Designing an antibody Fv against a Cx9C protein

The binder covers a mostly helical surface of the mitochondrial Cx9C motif-containing protein 4 from Microbotryum. Nonpolar helix side chains lie between a polar loop and a stretch rich in charged residues. Every structure and every effect on binding described here comes from computation, not experiment.

Target sequence: MAVSDNPPCQSEACAIQDCLMAKNYQETQCQDVIDRLYQCCEKMIKQNGTSTACPKPSVVDRKLREIKERK

Starting Fv: VH: EVQLVESGGGLVQPKGSLKLSCAASGFTFDDYSMNWVRQAPGKGLEWVARILSELFLGVTYYADSVKDRFTISRDDSQSMLYLQMNNLKTEDTAMYYCVRYHYDYWGQGTSVTVSS VL: DIQMTQSPASLSASVGETVTITCRASGNIDEYLAWFQQKQGKSPQLLVYNADNLADGVPSRFSGSGSGTQYSLKINSLQPEDFGSYYCQHRYGKPKTFGGGTKLEIK

Predicted starting complex, target first:
């Protein structure tokens, strides 16, 4: 995960665009790439950082709980 | 229940500007991609623009007919969707619908008339 | 961009009849196709998504089918409330293009 990016997690955010293009803009087919972005954003937040490549912290926190509850 | 309520339509002259609003309620707005769809009087449906949810970082897409003139935006804290329409043309005259993600919920629409 | 051709443009039928409306895409849309009903003076309502999945609350007399470039909406045993306009929409790629519509009228 690229918390060392500038901005942090930019590689993961860019991968979302790559996935949308590859999957003909089928948003539901990009869940794995989305999960990786949220994992990167969690790591960045734990290091007291911020990034324009990340959603708002409240959204990150909510979605990470949802990912944890997924089977 | 899901509700979508559009406002801000009206009569405007060509080359003018207008901003449409859509108030959303009954669902977690920031989880949903949103659309504007329009229908000219007596005509079919035309997709105008889409803004993805914050999960997809709010990426936007536009129909070619409105690209560079219209801007879709959202305010997730207020559960609001917007359409800023600039350099309006008579061809933009239509009922404008606020539409949720899978097109499963539509507002009642707001009417825009572009006329001299 | 993928173009949608919907046929027929208008259709007259009687209550109790079965009708079929078709959409042809100019390229493969991989079953990313939806059907909508719009009654006079009302907003459209979703009937079918992903070619053959009924939306919640839609009567089972509606069915969608198709693949590749050819898709159909079938309405069995027409009811008075089914008259109105019908639209297909592809969701393949960035544009979410609608077909031209079919006006279904009582005979």
């Amino acid at each position: 995960m690229a918390v060392s990016d500038n901005p942090p997690c930019q590689s993961e955010a860019c991968a979302i665009q790559d996935c949308l293009m590859a999957k003909n803009y089928q948003e539901t087919q990009c869940q794995d790439v989305i999960d990786r972005l949220y994992q990167c954003c969690e790591k960045m937040i734990k290091q007291n950082g911020t990034s324009t490549a990340c959603p708002k912290p409240s959204v990150v926190d909510r979605k990470l709980r949802e990912i944890k509850e997924r089977k | 229940e899901v509700q979508l309520v559009e406002s801000g339509g009206g009569l405007v002259q060509p080359k003018g500007s207008l901003k449409l609003s859509c108030a959303a309620s009954g669902f977690t707005f920031d989880d949903y991609s949103m659309n504007w769809v329009r229908q000219a009087p007596g005509k079919g449906l035309e997709w105008v623009a889409r803004i993805l949810s914050e999960l997809f970082l709010g990426v936007t897409y536009y129909a070619d007919s409105v690209k560079d003139r219209f801007t879709i935006s959202r305010d997730d804290s207020q559960s609001m969707l917007y359409l800023q329409m600039n350099n309006l043309k008579t061809e933009d005259t239509a009922m404008y619908y606020c539409v949720r993600y899978h097109y499963d919920y539509w507002g009642q629409g707001t009417s825009v008339t572009v006329s001299s | 961009d993928i173009q949608m051709t919907q046929s027929p443009a208008s259709l007259s039928a009687s209550v109790g009849e079965t009708v079929t409306i078709t959409c042809r895409a100019s390229g493969n849309i991989d079953e990313y196709l939806a059907w909508f009903q719009q009654k006079q003076g009302k907003s459209p309502q979703l009937l079918v998504y992903n070619a053959d999945n009924l939306a919640d609350g839609v009567p089972s007399r509606f069915s969608g089918s198709g693949s590749g470039t050819q898709y159909s909406l079938k309405i069995n045993s027409l009811q008075p409330e089914d008259f109105g306009s019908y639209y297909c929409q592809h969701r393949y790629g960035k544009p979410k293009t609608f077909g031209g519509g079919t006006k279904l009228e009582i005979k």

H: and L: mark the binder's heavy and light chains, while unprefixed residues belong to the target. Numbering is sequential along each chain, not by an antibody scheme. Each variant is compared with the baseline, the best design so far.

1. What happens when H:L52I rearranges a side chain in CDR-H2? Prediction: the variant is far less likely to bind, by the model. Leucine rests against E27, whereas the isoleucine variant cannot be placed reliably on the target. Branching nearer the backbone may disturb the loop, but there are no new contacts to check this against.

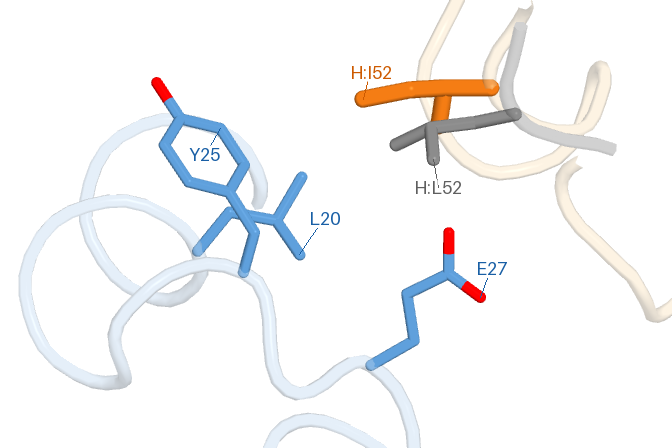
H:L52I near L20, Y25 and E27, with the old side chain gray, the new one orange and target residues blue. In every panel, a dashed line is a polar contact in that particular model; the text follows the consensus of the predictions, so the two can differ.

2. How do H:L55S, H:F56Y and H:G58Y fare together in CDR-H2? Prediction: the modelled interaction is about unchanged, so the baseline stays. Leucine 55 touches Y38 and K63; serine gives up K63 but hydrogen-bonds to Y38. H:Y56 keeps the ring contacts with L20, E27 and I34 and adds a hydrogen bond to the E27 backbone. H:58 makes no lasting contact either way. Gains and losses may cancel.

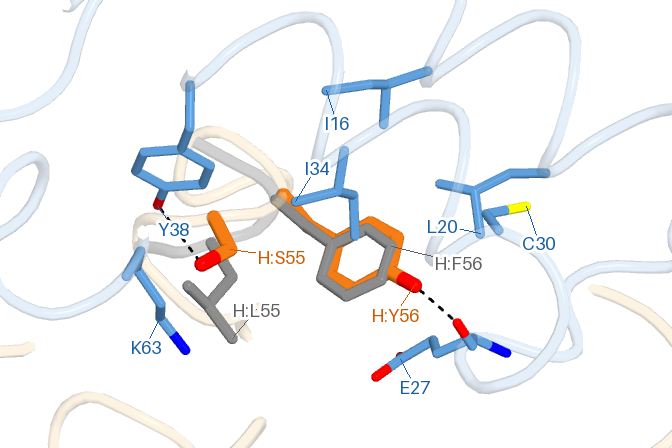
H:F56Y and H:L55S with I16, L20, E27, I34, Y38 and K63.

3. What does a negative charge from H:L55D do? Prediction: the variant comes out far ahead and becomes the baseline. Where leucine merely leans on Y38 and K63, aspartate accepts a hydrogen bond from Y38, forms a salt bridge with K63 and touches I34. A carboxylate can satisfy both a hydroxyl and an ammonium group, which probably explains the gain.

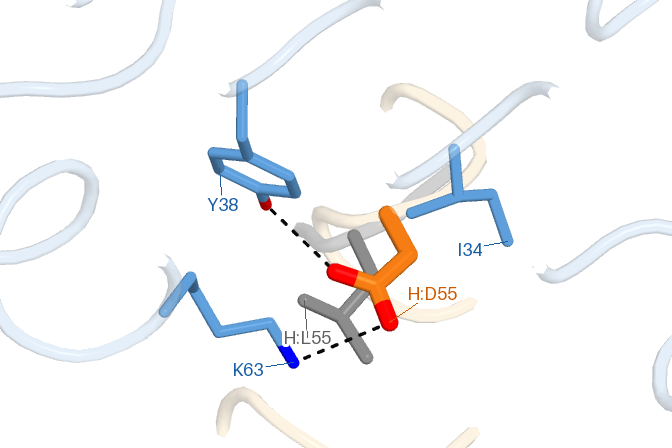
H:L55D beside I34, Y38 and K63.

4. What follows from H:Y101P in CDR-H3? Prediction: the modelled interaction gets weaker. Tyrosine only grazes E27 and T28, while proline meets N48, outside the usual site. Proline restricts the backbone and may reshape the loop or shift the binder, so a residue with little direct contact can still matter.

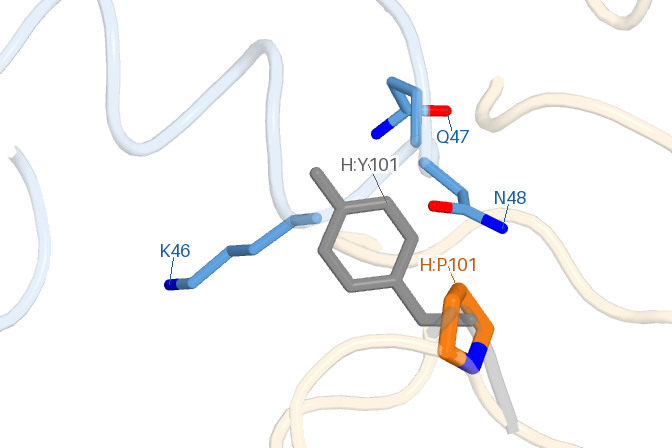
H:Y101P near K46, Q47 and N48, with the old binder overlaid on the new pose.

5. What is the effect of L:G93L in CDR-L3? Prediction: the mutation is computed to be strongly unfavorable. Glycine makes a backbone-to-backbone hydrogen bond with N24, whereas leucine only brushes N24 and Y25. H:L57 gains contact with L37. In this setting, the leucine seems to cost a hydrogen bond without settling against the target in return.

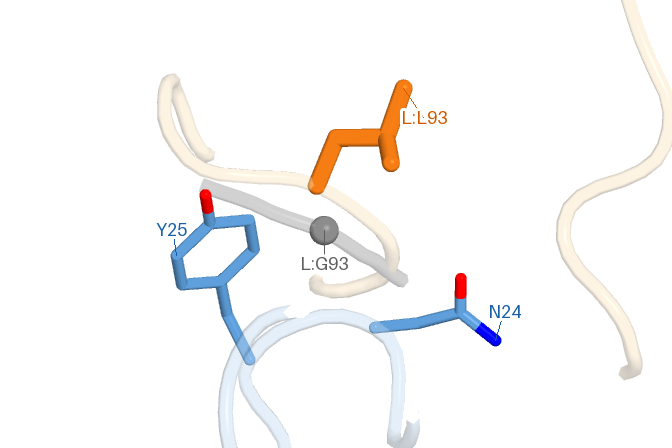
L:G93L beside N24 and Y25.

6. How does the combination of H:D55L, H:F56L and L:Y92F compare? Prediction: it is far inferior by the score. H:55 loses its hydrogen bond and salt bridge. H:56, which in the baseline reaches I16, L20, E27, C30 and I34, retains only E27 and I34. L:92 still rests on N24. New contacts from the H:E54 backbone to Y38 and from H:L57 to L37 apparently cannot compensate.

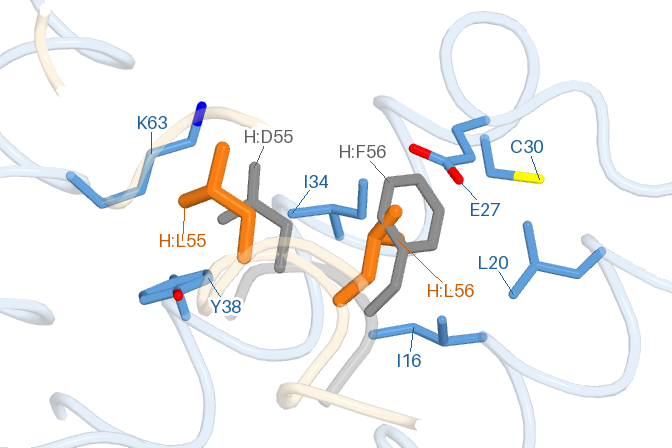
H:F56L and H:D55L with I16, L20, E27, C30, I34, Y38 and K63.

7. What about H:F56L alone? Prediction: the modelled interaction gets much weaker. Leucine keeps L20, E27 and I34 but loses I16 and C30. H:L52, H:D55 and H:L57 pick up contacts, while H:Y61 leaves Y25. Being nonpolar appears insufficient here, since the broad ring spans a patch that leucine only partly covers.

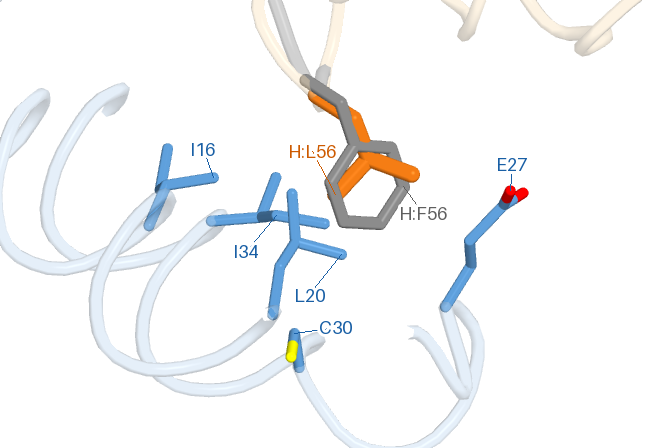
H:F56L among I16, L20, E27, C30 and I34.

8. Where does L:Y92D in CDR-L3 leave the design? Prediction: the variant comes out behind. Tyrosine lies against N24, and aspartate replaces that contact with a hydrogen bond. The bond may not repay the lost ring surface and the cost of stripping water from a charge.

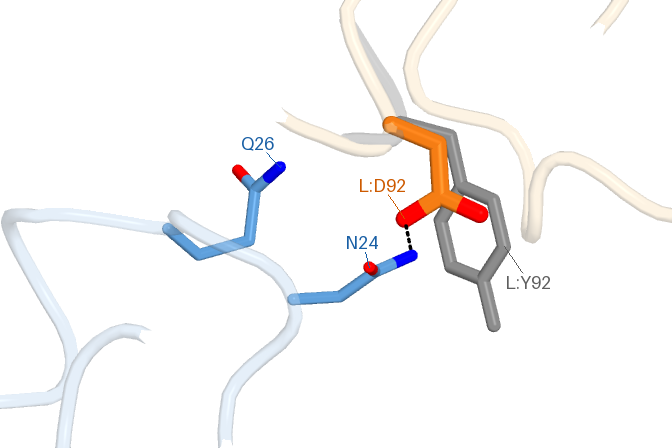
L:Y92D near N24 and Q26.

9. What results from H:S33Y in CDR-H1 together with H:L52I and H:F56Q? Prediction: binding is far less likely, by the model. In the baseline, H:S33 hydrogen-bonds to E27, H:L52 skims L20 and E27, and H:F56 covers the nonpolar patch. The variant has no dependable modelled position. H:L52I has that effect alone in variant 1, so the other two mutations cannot be judged.

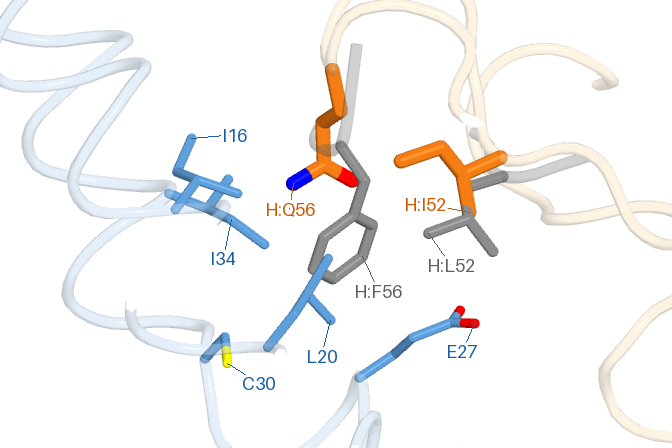
H:F56Q and H:L52I near I16, L20, E27, C30 and I34, with the variant overlaid on the earlier design's pose.

10. What does H:D30Y in CDR-H1 bring? Prediction: the score is about level, and the baseline is kept. Aspartate's salt bridge with R62 gives way to a hydrogen bond and close contact from tyrosine. Arginine can partner either a carboxylate or an aromatic side chain, and the two seem comparable here.

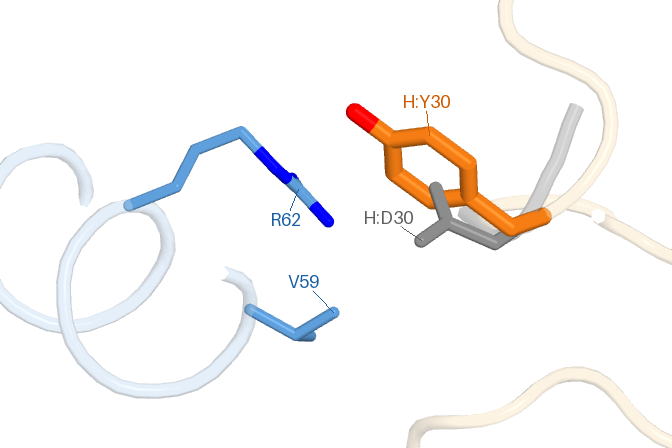
H:D30Y near V59 and R62.

11. How do H:E54V in CDR-H2, L:I29V in CDR-L1 and L:G93L work together? Prediction: the variant is superior by the score, and all three mutations enter the baseline. Glutamate at H:54 touches P55, while valine touches both P55 and V59, a plausible nonpolar match. L:29 has no persistent target contact before or after. L:L93 again lacks glycine's backbone bond, but now sits against N24. Its cost in variant 5 may depend on context or be outweighed here; no single mutation can take the credit.

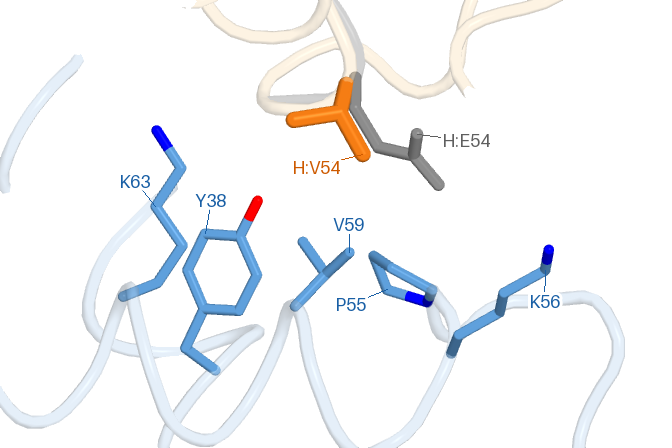
H:E54V with Y38, P55, K56, V59 and K63.

12. What comes of H:S33N, H:F56Y and L:R91Q? Prediction: the set is computed to be highly unfavorable. H:33 keeps a hydrogen bond to E27, and H:Y56 keeps the ring's contacts while bonding to the E27 backbone. H:L52 and H:Y61 gain contacts too. In CDR-L3, however, L:91 loses its backbone hydrogen bond to Q26, and L:Y92 loses its hydrogen bond and close contact with N24. The loosened light chain is a plausible cause, though no mutation is isolated.

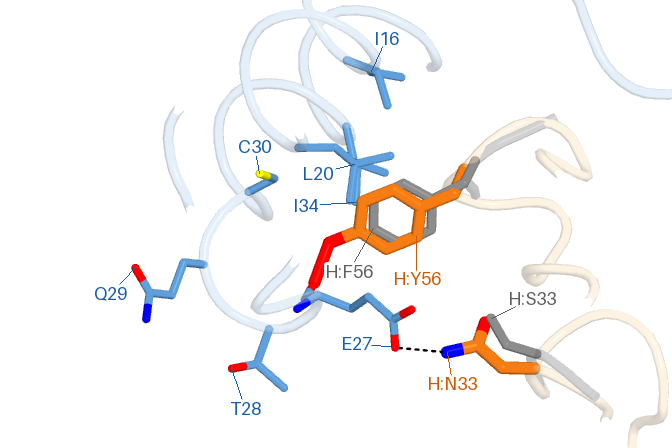
H:F56Y and H:S33N with I16, L20, E27, C30 and I34.

13. How does H:F56Y fare alongside H:Y101H and L:Y92P? Prediction: the variant falls far behind. H:Y56 again keeps its contacts and adds the backbone bond, while H:101 loses its faint touch on E27 and T28. L:P92 leaves N24 for Q26, L:R91 loses its bond to Q26, and L:K94 leaves Y25. Proline may distort CDR-L3, although the three effects cannot be separated.

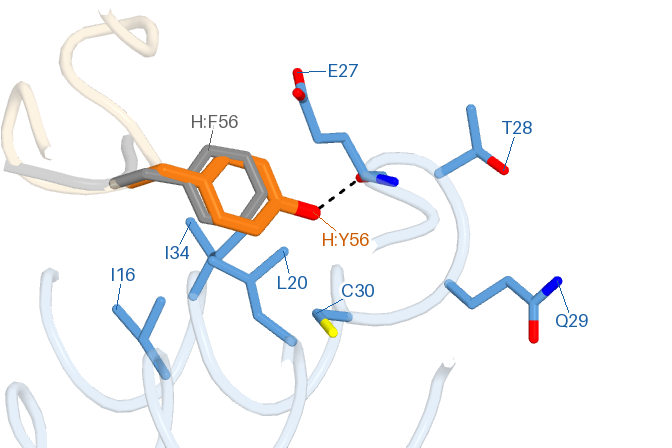
H:F56Y among I16, L20, E27, C30 and I34.

14. What changes with L:K94N in CDR-L3? Prediction: the variant is much less likely to bind, by the model. Both lysine and asparagine rest against Y25, so the contacts do not explain the drop. Lysine's length or charge may matter.

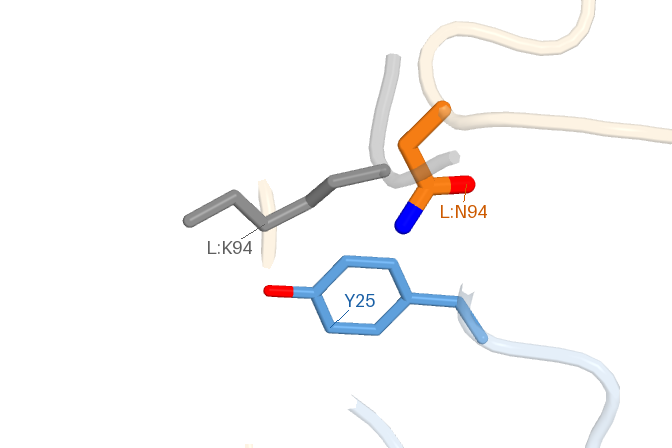
L:K94N beside Y25.

15. What is the effect of H:D30S, L:Y32F and L:R91K? Prediction: the modelled interaction gets far weaker. H:30 trades its salt bridge with R62 for a hydrogen bond. In CDR-L1, L:F32 stays against Q26 but lacks the hydroxyl that bonds to Q29. L:K91 preserves the backbone bond to Q26. The polar losses may add up, though variant 10 shows that the salt bridge can be replaced.

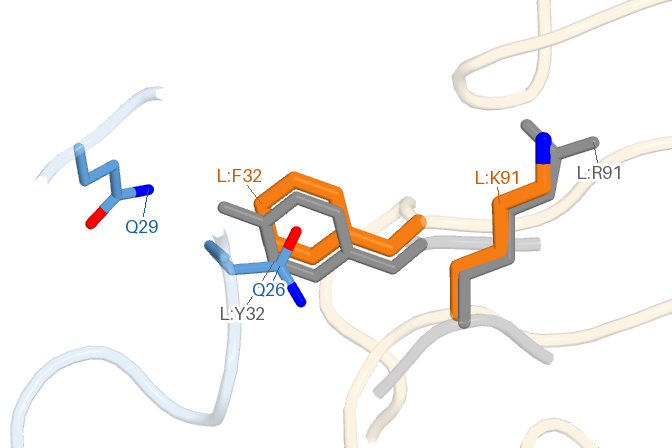
L:Y32F and L:R91K with Q26 and Q29.

The best design is variant 11, carrying H:E54V, H:L55D, L:I29V and L:G93L. It comes out far ahead of the start in the prediction, with a confidently modelled interface.

Final Fv: VH: EVQLVESGGGLVQPKGSLKLSCAASGFTFDDYSMNWVRQAPGKGLEWVARILSVDFLGVTYYADSVKDRFTISRDDSQSMLYLQMNNLKTEDTAMYYCVRYHYDYWGQGTSVTVSS VL: DIQMTQSPASLSASVGETVTITCRASGNVDEYLAWFQQKQGKSPQLLVYNADNLADGVPSRFSGSGSGTQYSLKINSLQPEDFGSYYCQHRYLKPKTFGGGTKLEIK

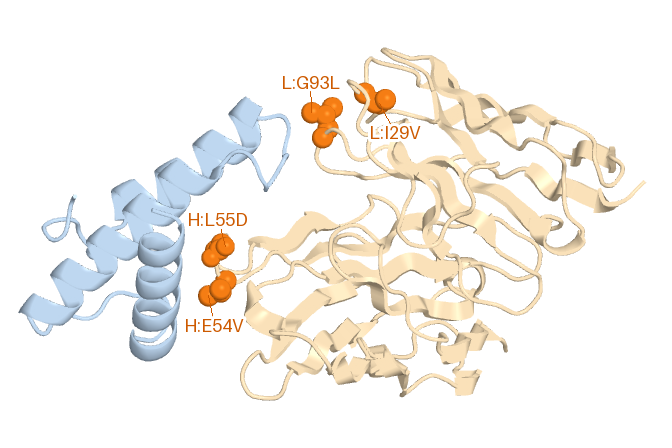
The final complex, with the target pale blue, the binder pale orange and side chains that differ from the start as orange spheres.

For this target, the predictions favor an aromatic ring at H:56 across I16, L20, C30 and I34, and aspartate at H:55 pairing with Y38 and K63. Valine at H:54 fits P55 and V59, though it is tested only in combination. H:S33 and H:R50 supply polar partners for E27, H:D31 pairs with R62 and K63, and H:30 accepts aspartate or tyrosine.

Along the target loop from N24 to Q29, the predictions favor keeping L:Y92 and L:K94 and, less certainly, L:Y32 and L:R91. They argue against isoleucine at H:52, leucine at H:56, aspartate at L:92, asparagine at L:94, proline at H:101 and possibly proline at L:92. Leucine at L:93 is supported only with the mutations that accompany it.